Fitting a nanobody to a charged helical face of a receiver domain

Lysine and arginine pose a double problem for a binder: their tips are charged, but their stems are hydrocarbon. The site considered here, on a response regulator receiver domain-containing protein from Mangrovibacterium, mixes such residues with aromatic and aliphatic side chains along a helix, next to a polar loop.

The target sequence is: MISTVIIDDDPVARKLMISILKQNFENIAIVGSAENITNGKEMIEKHDPDLVFLDVEMPDGTGFDLLDSLEGRRFKLAMVSSETAYSETAFSYAAQQFLPKPVRVCDVKRFVYEIILKREQRYVFE

The starting nanobody is: QVQLVETGGGLVQPGGSLRLSCTASGFTFSDDDATWYRQAPGKQRELVAVILGDDDYTNYTDSVRGRFTISRDNTKNMVYLQMNSLKPEDTAVYYCNVNNSGSWGQGTQVTVSS

A model of the two together, with the target as the first chain:
């Protein structure tokens, strides 16, 4: 089971990402979602996820502000934004991927399969 | 409902080759993703290879990259795994899967020994 948190202030974007993950991956558990930085940080601390999808612009700051506030991170990260100019900054924060909005199903699948294939422990079966 | 049938396994010497085949009954490969997994005795099942349905993107676990090739033939409703330069650590039961099927076949045994 790959534990996943989705942090995005747009409820349509959150639902789209949830739908893509559930339809394509039986071994992903969406353990939390959040609409802002404060709740997003809380979800990450509570669940200690394997995987995070993180929007850049939110009402209480940016996803980069959230990342700066963490004392460390274990999760693999995709940053999500309609502003493609954030891609260089996202990679400077060690994101594994940058996903332009609206997210494409194929891009999400490629990212997740790359994560699964590179892990030493297998997530695929329960 | 969907049944997946893997064939093509066998006993092979190190350095040898095998081609695994996967068919589905009650299902047609088209835009769906296909995967190959393997499970060695006493180990968890691991993802080996993936081919995406919409753009034929492929990816592999590092231990088989450059040696294994996933492919498909939609006219025959088949997915393949070409395994070259086989090593003893490739010994496992190999399973195919399609992400919207939800079920596993019995798999096909690959044994690599001198």
């Amino acid at each position: 089971m790959i534990s996943t948190v989705i942090i995005d202030d747009d409820p349509v974007a959150r639902k789209l990402m949830i739908s893509i993950l559930k339809q394509n991956f039986e071994n992903i558990a969406i353990v939390g979602s959040a609409e802002n930085i404060t709740n997003g940080k809380e979800m990450i601390e509570k669940h200690d996820p394997d995987l995070v999808f993180l929007d850049v612009e939110m009402p209480d700051g940016t996803g980069f502000d959230l990342l700066d506030s963490l004392e460390g991170r274990r999760f693999k990260l995709a940053m999500v934004s309609s502003e493609t100019a954030y891609s260089e900054t996202a990679f400077s924060y060690a994101a594994q991927q940058f996903l332009p909005k609206p997210v494409r199903v194929c891009d999400v699948k490629r990212f997740v399969y790359e994560i699964i294939l590179k892990r030493e422990q297998r997530y695929v079966f329960e | 409902q969907v049944q997946l049938v893997e064939t093509g396994g066998g006993l092979v010497q190190p350095g040898g080759s095998l081609r695994l085949s996967c068919t589905a009954s009650g299902f047609t490969f088209s835009d769906d993703d296909a995967t190959w997994y393997r499970q060695a005795p006493g180990k968890q099942r691991e993802l080996v290879a993936v081919i995406l349905g919409d753009d034929d993107y492929t990816n592999y676990t590092d231990s088989v990259r450059g040696r294994f090739t996933i492919s498909r033939d939609n006219t025959k409703n088949m997915v393949y795994l070409q395994m070259n330069s086989l090593k003893p650590e490739d010994t496992a039961v190999y399973y195919c899967n399609v992400n919207n099927s939800g079920s596993w076949g019995q798999g096909t045994q690959v044994t690599v020994s001198s």

Both chains are numbered sequentially, without an antibody numbering scheme. All structures and binding effects described here are computed, and none is measured.

Initially, the binder's T35, L47, V50 and L52 gather around target Y113. Binder D33 forms a salt bridge with target K109, while D55 pairs with target R110 and Y57 lies against it. Binder L47 and N59 reach target L117.

Trial 1 makes D55->E and Y57->N in CDR2, and predicted binding is far weaker than for the starting design. No reliable pose emerges. Both residues served target R110, so lengthening the acid while removing the ring may leave that arginine poorly held.

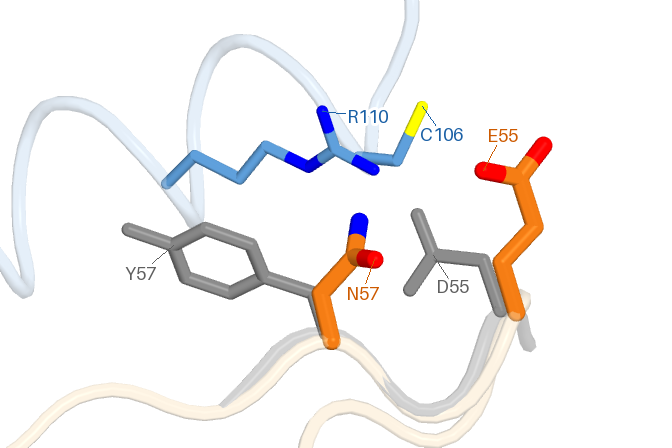
Y57->N and D55->E laid onto the earlier pose near target C106 and R110, with old side chains gray, new ones orange and target residues blue. Dashes in these pictures mark polar contacts in a single prediction; a bond that most other predictions lack is treated as absent in the text.

Trial 2 combines D33->N in CDR1 with Y57->S, and in silico this looks like a major downgrade. The complex again cannot be modelled with confidence. Asparagine lacks the charge that paired with target K109, and serine offers R110 little surface. Either loss could be responsible.

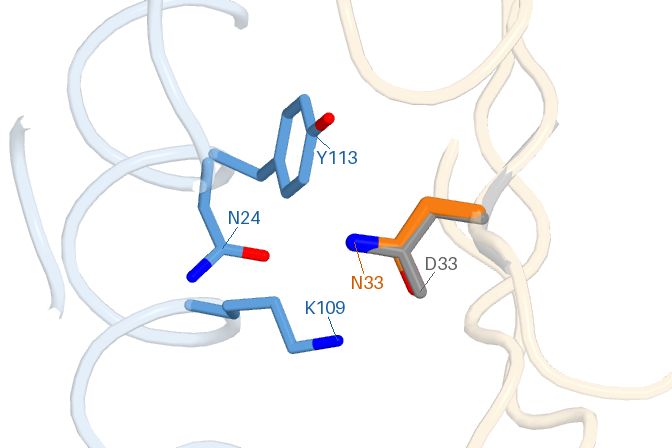
D33->N laid onto the earlier pose near target N24, K109 and Y113.

Trial 3 introduces D33->S, L52->M, N59->K and G102->Y, with affinity estimated to be close to that of the starting design. The nanobody, however, docks differently. S33 and M52 leave target K109 for the region around I30, K59 hydrogen-bonds to the target's E26 backbone, and Y102 in CDR3 meets target E42. Similar predictions can thus describe different interfaces. The starting design stays.

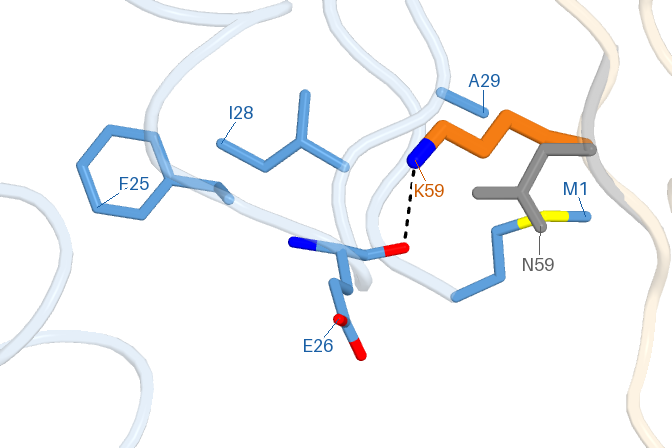
N59->K, with the old binder laid onto the new pose, near target F25, E26, I28 and A29.

Trial 4 carries D33->I, L52->Y, D55->G and N99->V, and computationally it binds less well than the starting design. The pose changes here too: I33 lies along target I30 to G32, Y52 meets K22 and I30, and G55 and V99 find no lasting partner. Removing the acids that paired with K109 and R110 plausibly releases the original orientation.

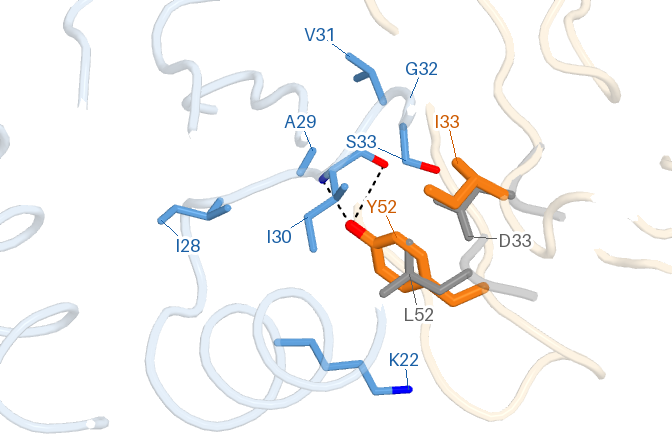
L52->Y and D33->I, with the old binder laid onto the new pose, near target K22, I30, V31 and G32.

In trial 5, with A34->M, L52->F, D56->G and N99->I, the predicted association improves. F52 retains leucine's contacts with target K109 and Y113 and adds R110, as suits a flat ring among long stems and another aromatic. In CDR3, N99 only grazed target N24, whereas I99 rests against N24, F25 and E26. Binder D54 gains a salt bridge to K109, and N100 a backbone hydrogen bond to E26. M34 and G56 make no lasting target contact. Credit cannot be divided, and all four mutations are carried forward.

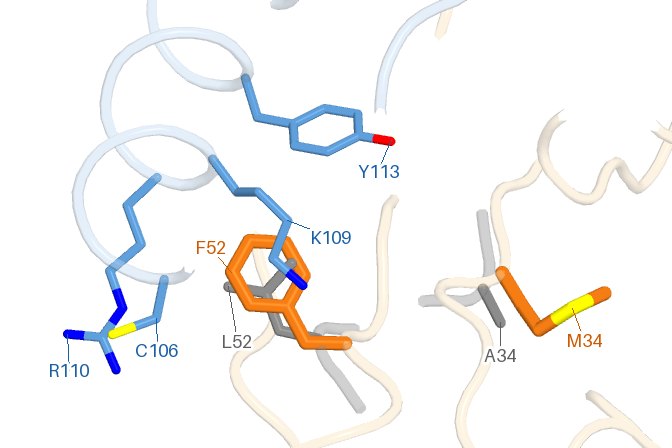
L52->F and A34->M, with target C106, K109, R110 and Y113.

Trial 6 makes G53->A and D54->E in CDR2, and predicted binding is weaker than for the best design so far. A53, like glycine, stays clear of the target. E54 loses the salt bridge to target K109 and only brushes C106, while binder D33 loses its close packing with K109. Keeping a charge does not guarantee keeping its geometry.

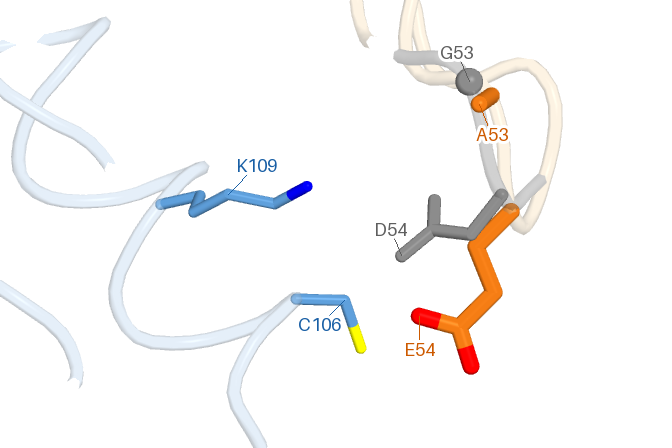
D54->E and G53->A, with target C106 and K109.

Trial 7 tests V50->Y and F52->W in CDR2, and in silico the pair looks like a severe downgrade. No dependable pose is found. Both original side chains already touched target Y113, so enlarging them together may overcrowd it.

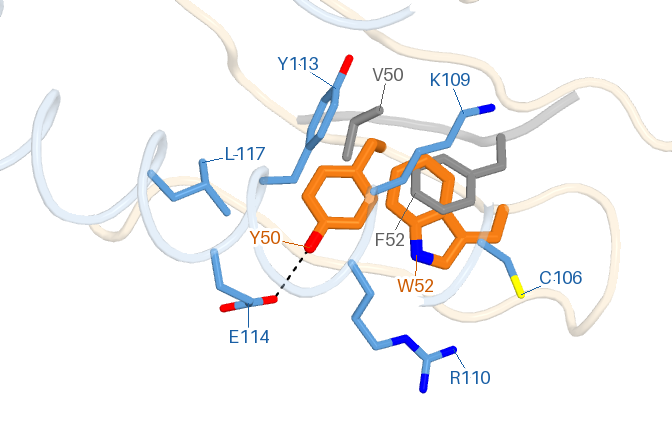
F52->W and V50->Y, with target K109, R110, Y113 and L117.

Trial 8 pairs T35->N in CDR1 with F52->L, and estimated affinity is lower than that of the best design so far. N35, like threonine in this design, only skims target Y113. L52 keeps Y113 but loses K109 and R110, which probably outweighs a new hydrogen bond from binder N100 to the target's Q23 backbone.

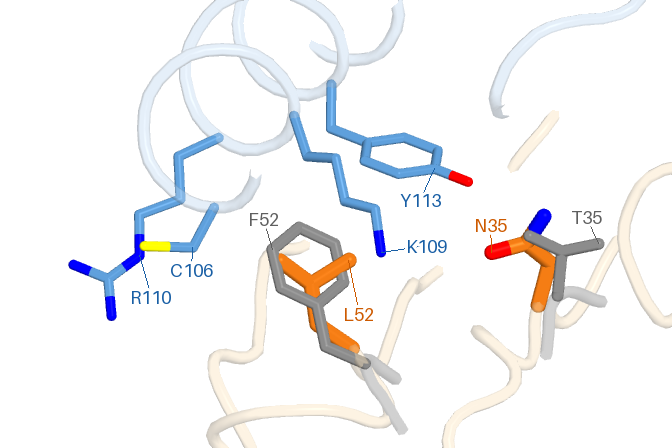
F52->L and T35->N, with target K109, R110 and Y113.

Trial 9 carries D33->T, F52->L, Y57->W and N59->E, and computationally it binds far less well than the best design so far. Its placement is uncertain. The mutations disturb partners of target K109, R110, Y113 and L117 at once, so no single cause can be identified.

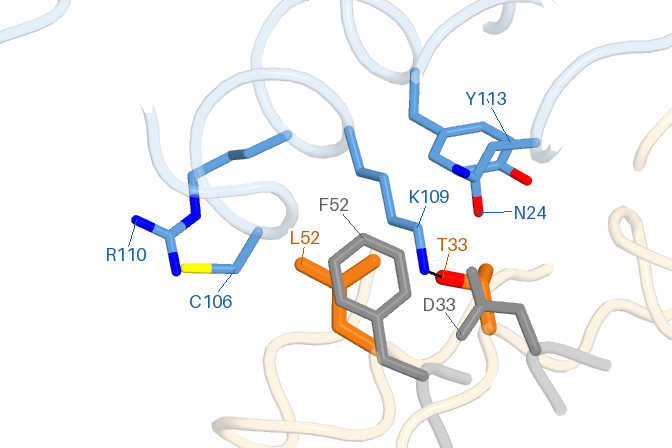
F52->L and D33->T, with target K109, R110 and Y113.

In trial 10, with D32->S in CDR1 and G53->A, the modelled association strengthens. Neither position holds the target before or after, and binder D33 even loses packing with K109, so contacts do not explain the gain. An effect on loop shape or overall charge is possible. Both mutations are kept, although G53->A also appeared in the weaker variant of trial 6.

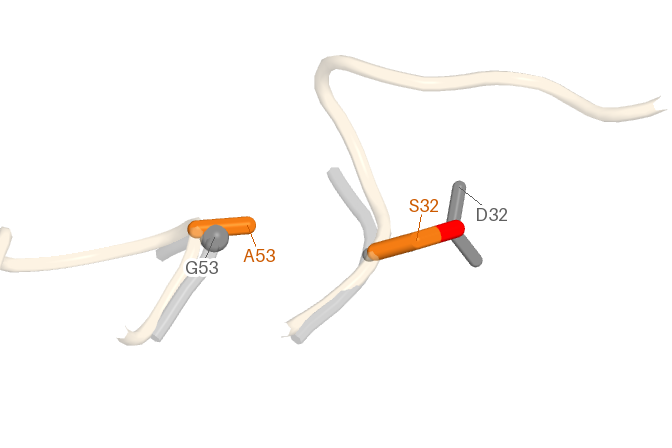
D32->S and G53->A, with no target residue close enough to be drawn.

Trial 11 makes D54->A and the CDR3 mutation S101->Q, and predicted binding is much weaker than for the best design so far. Alanine gives up the salt bridge to target K109, while Q101, like serine, only grazes E26. Binder I99 trades target E26 for Y113, and the K43 contact with target Y123 and N59 hydrogen bond to target E114 disappear. The cost may lie in these scattered changes.

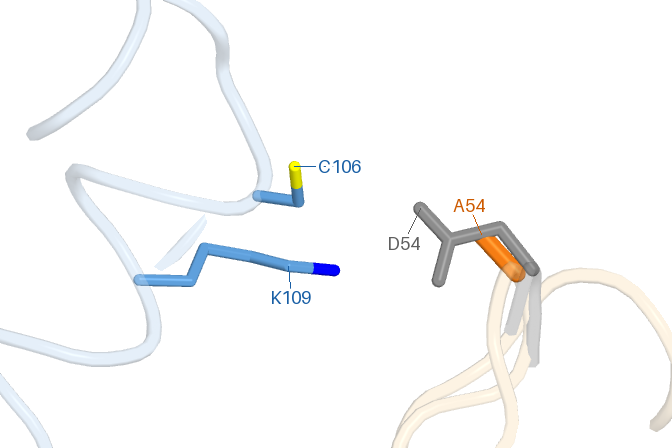
D54->A, with target C106 and K109.

Trial 12 combines F52->L with S101->N, and in silico it looks like a steep downgrade. L52 reaches target K109 and Y113 but misses R110, and N101 remains marginal at E26. Binder I99 also slips off target F25 and E26, and K43 off Y123, suggesting a looser fit across the site.

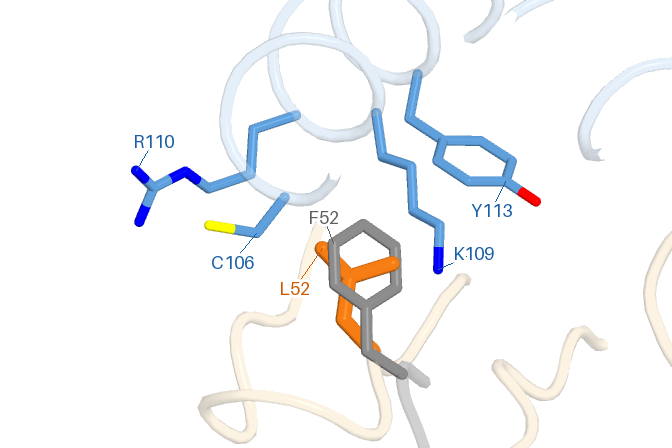
F52->L, with target K109, R110 and Y113.

Trial 13 introduces F52->T and Y57->H, with affinity estimated to be far below that of the best design so far. H57 still touches target R110, but little T52 retains only Y113. Binder D33 gains contacts with K109 and Y113, while L47 loses Y113, I99 loses E26 and K43 loses Y123. The smaller side chains probably cover the helix less well.

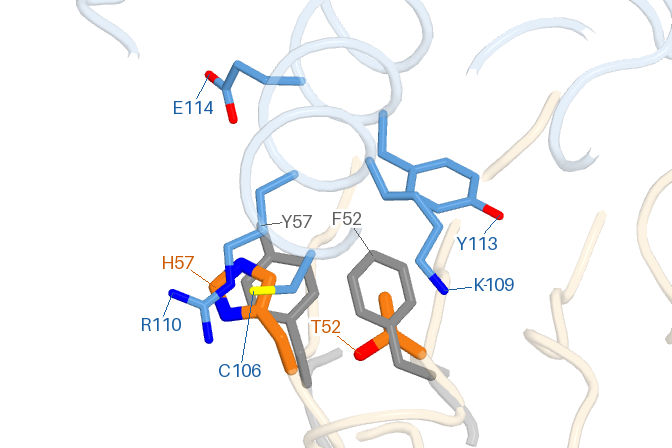
F52->T and Y57->H, with target K109, R110 and Y113.

Trial 14 carries F52->E and D54->E, and computationally it binds much more poorly than the best design so far. E52 forms a salt bridge with target R110 but abandons K109 and Y113, and E54 loses K109. The pose shifts, drawing binder I99 from F25 and E26 toward Y113. A new ion pair apparently cannot make up for these losses.

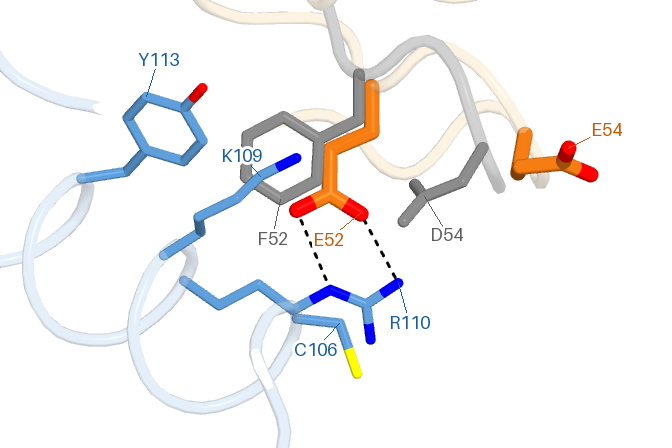
F52->E and D54->E, with target K109, R110 and Y113.

In trial 15, with Y57->L and I99->L, the predicted association deteriorates sharply. No trustworthy pose remains. Leucine preserves hydrophobicity, but it removes the ring beside target R110 and alters the branching beside N24 to E26, so shape may matter at either position.

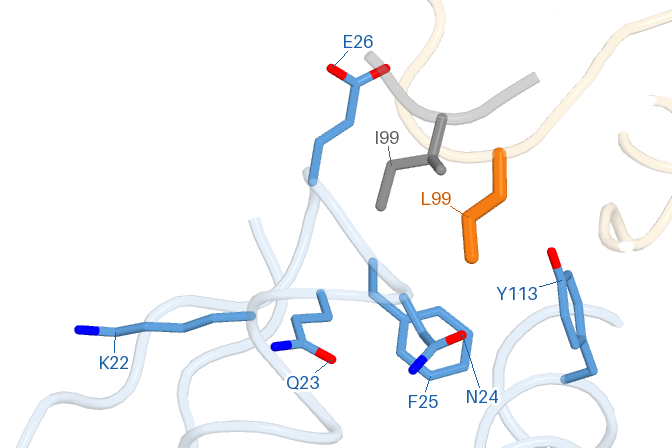
I99->L, with target N24, F25, E26 and Y113.

Trial 16 makes T35->R and D54->S, and predicted binding is stronger than for the best design so far. R35 preserves threonine's contact with target Y113 and extends to form a salt bridge with target E26, a good use of both stem and tip. S54 gives up its bridge to K109, which binder D33 still serves. The new ion pair is the likely benefit, though it is not tested alone. An acid at 54 is evidently dispensable here, so its loss need not explain trials 6, 11 and 14. Both mutations are kept.

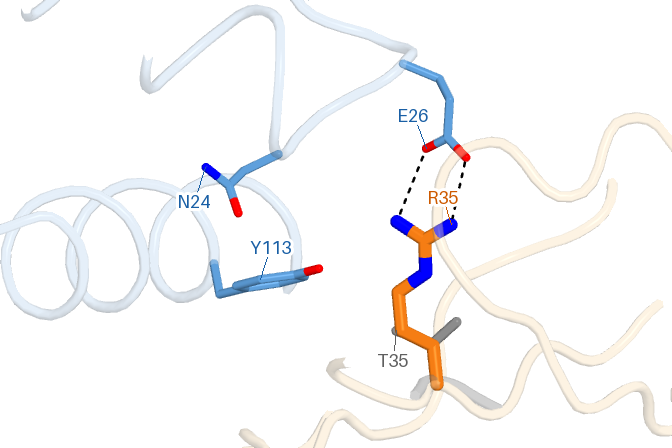
T35->R, with target N24, E26 and Y113.

Trial 17 tests Y57->Q and I99->Y, and in silico it looks like a large downgrade. The model settles on no credible pose. Glutamine removes the ring from target R110, while tyrosine may be too bulky beside target N24 to E26.

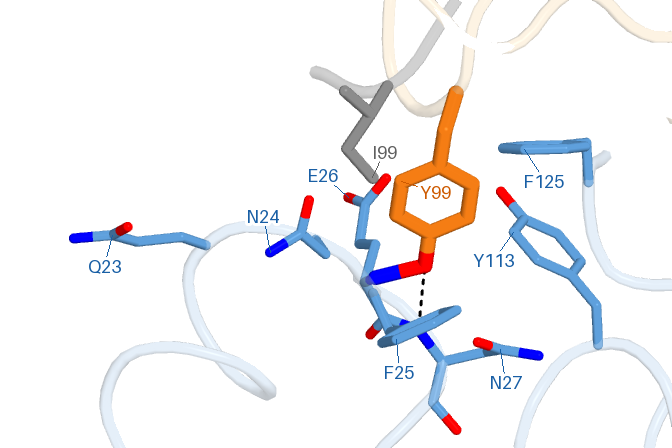
I99->Y, with target N24, F25, E26 and Y113.

The best design overall comes from trial 16 and carries D32->S, A34->M, T35->R, L52->F, G53->A, D54->S, D56->G and N99->I. Its interface is modelled with confidence, and it is predicted to bind far better than the start.

Its sequence is: QVQLVETGGGLVQPGGSLRLSCTASGFTFSDSDMRWYRQAPGKQRELVAVIFASDGYTNYTDSVRGRFTISRDNTKNMVYLQMNSLKPEDTAVYYCNVINSGSWGQGTQVTVSS

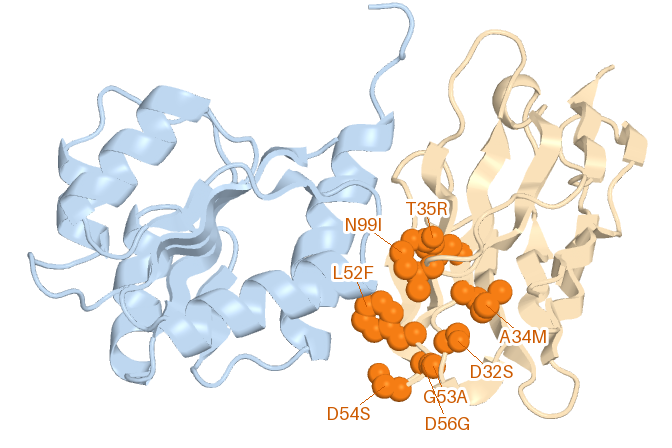
The whole final complex, with the target pale blue, the binder pale orange and side chains that differ from the start as orange spheres.

For this target, the predictions favor a nonpolar core edged with well-placed charges. Target Y113 is surrounded by binder R35, L47, V50 and F52, with phenylalanine at 52 also spanning K109 and R110. Aspartates at binder positions 33 and 55 pair with those two bases, and tyrosine at 57 covers R110. At the target's N24 to E26 stretch, the favored partners are isoleucine at 99, arginine at 35 and the backbone of N100. Binder N59 and T61 add hydrogen bonds to target E114 and the L117 backbone, while framework K43 and Q44 meet target Y123 and V124.

The predictions argue against replacing F52 with smaller or acidic residues, enlarging positions 50 and 52 together, and replacing D33, whose variants all lose the original pose. Every variant lacking Y57 also fares far worse. Because mutations always come in groups, these cautions are firmer for the combinations tried than for any single residue.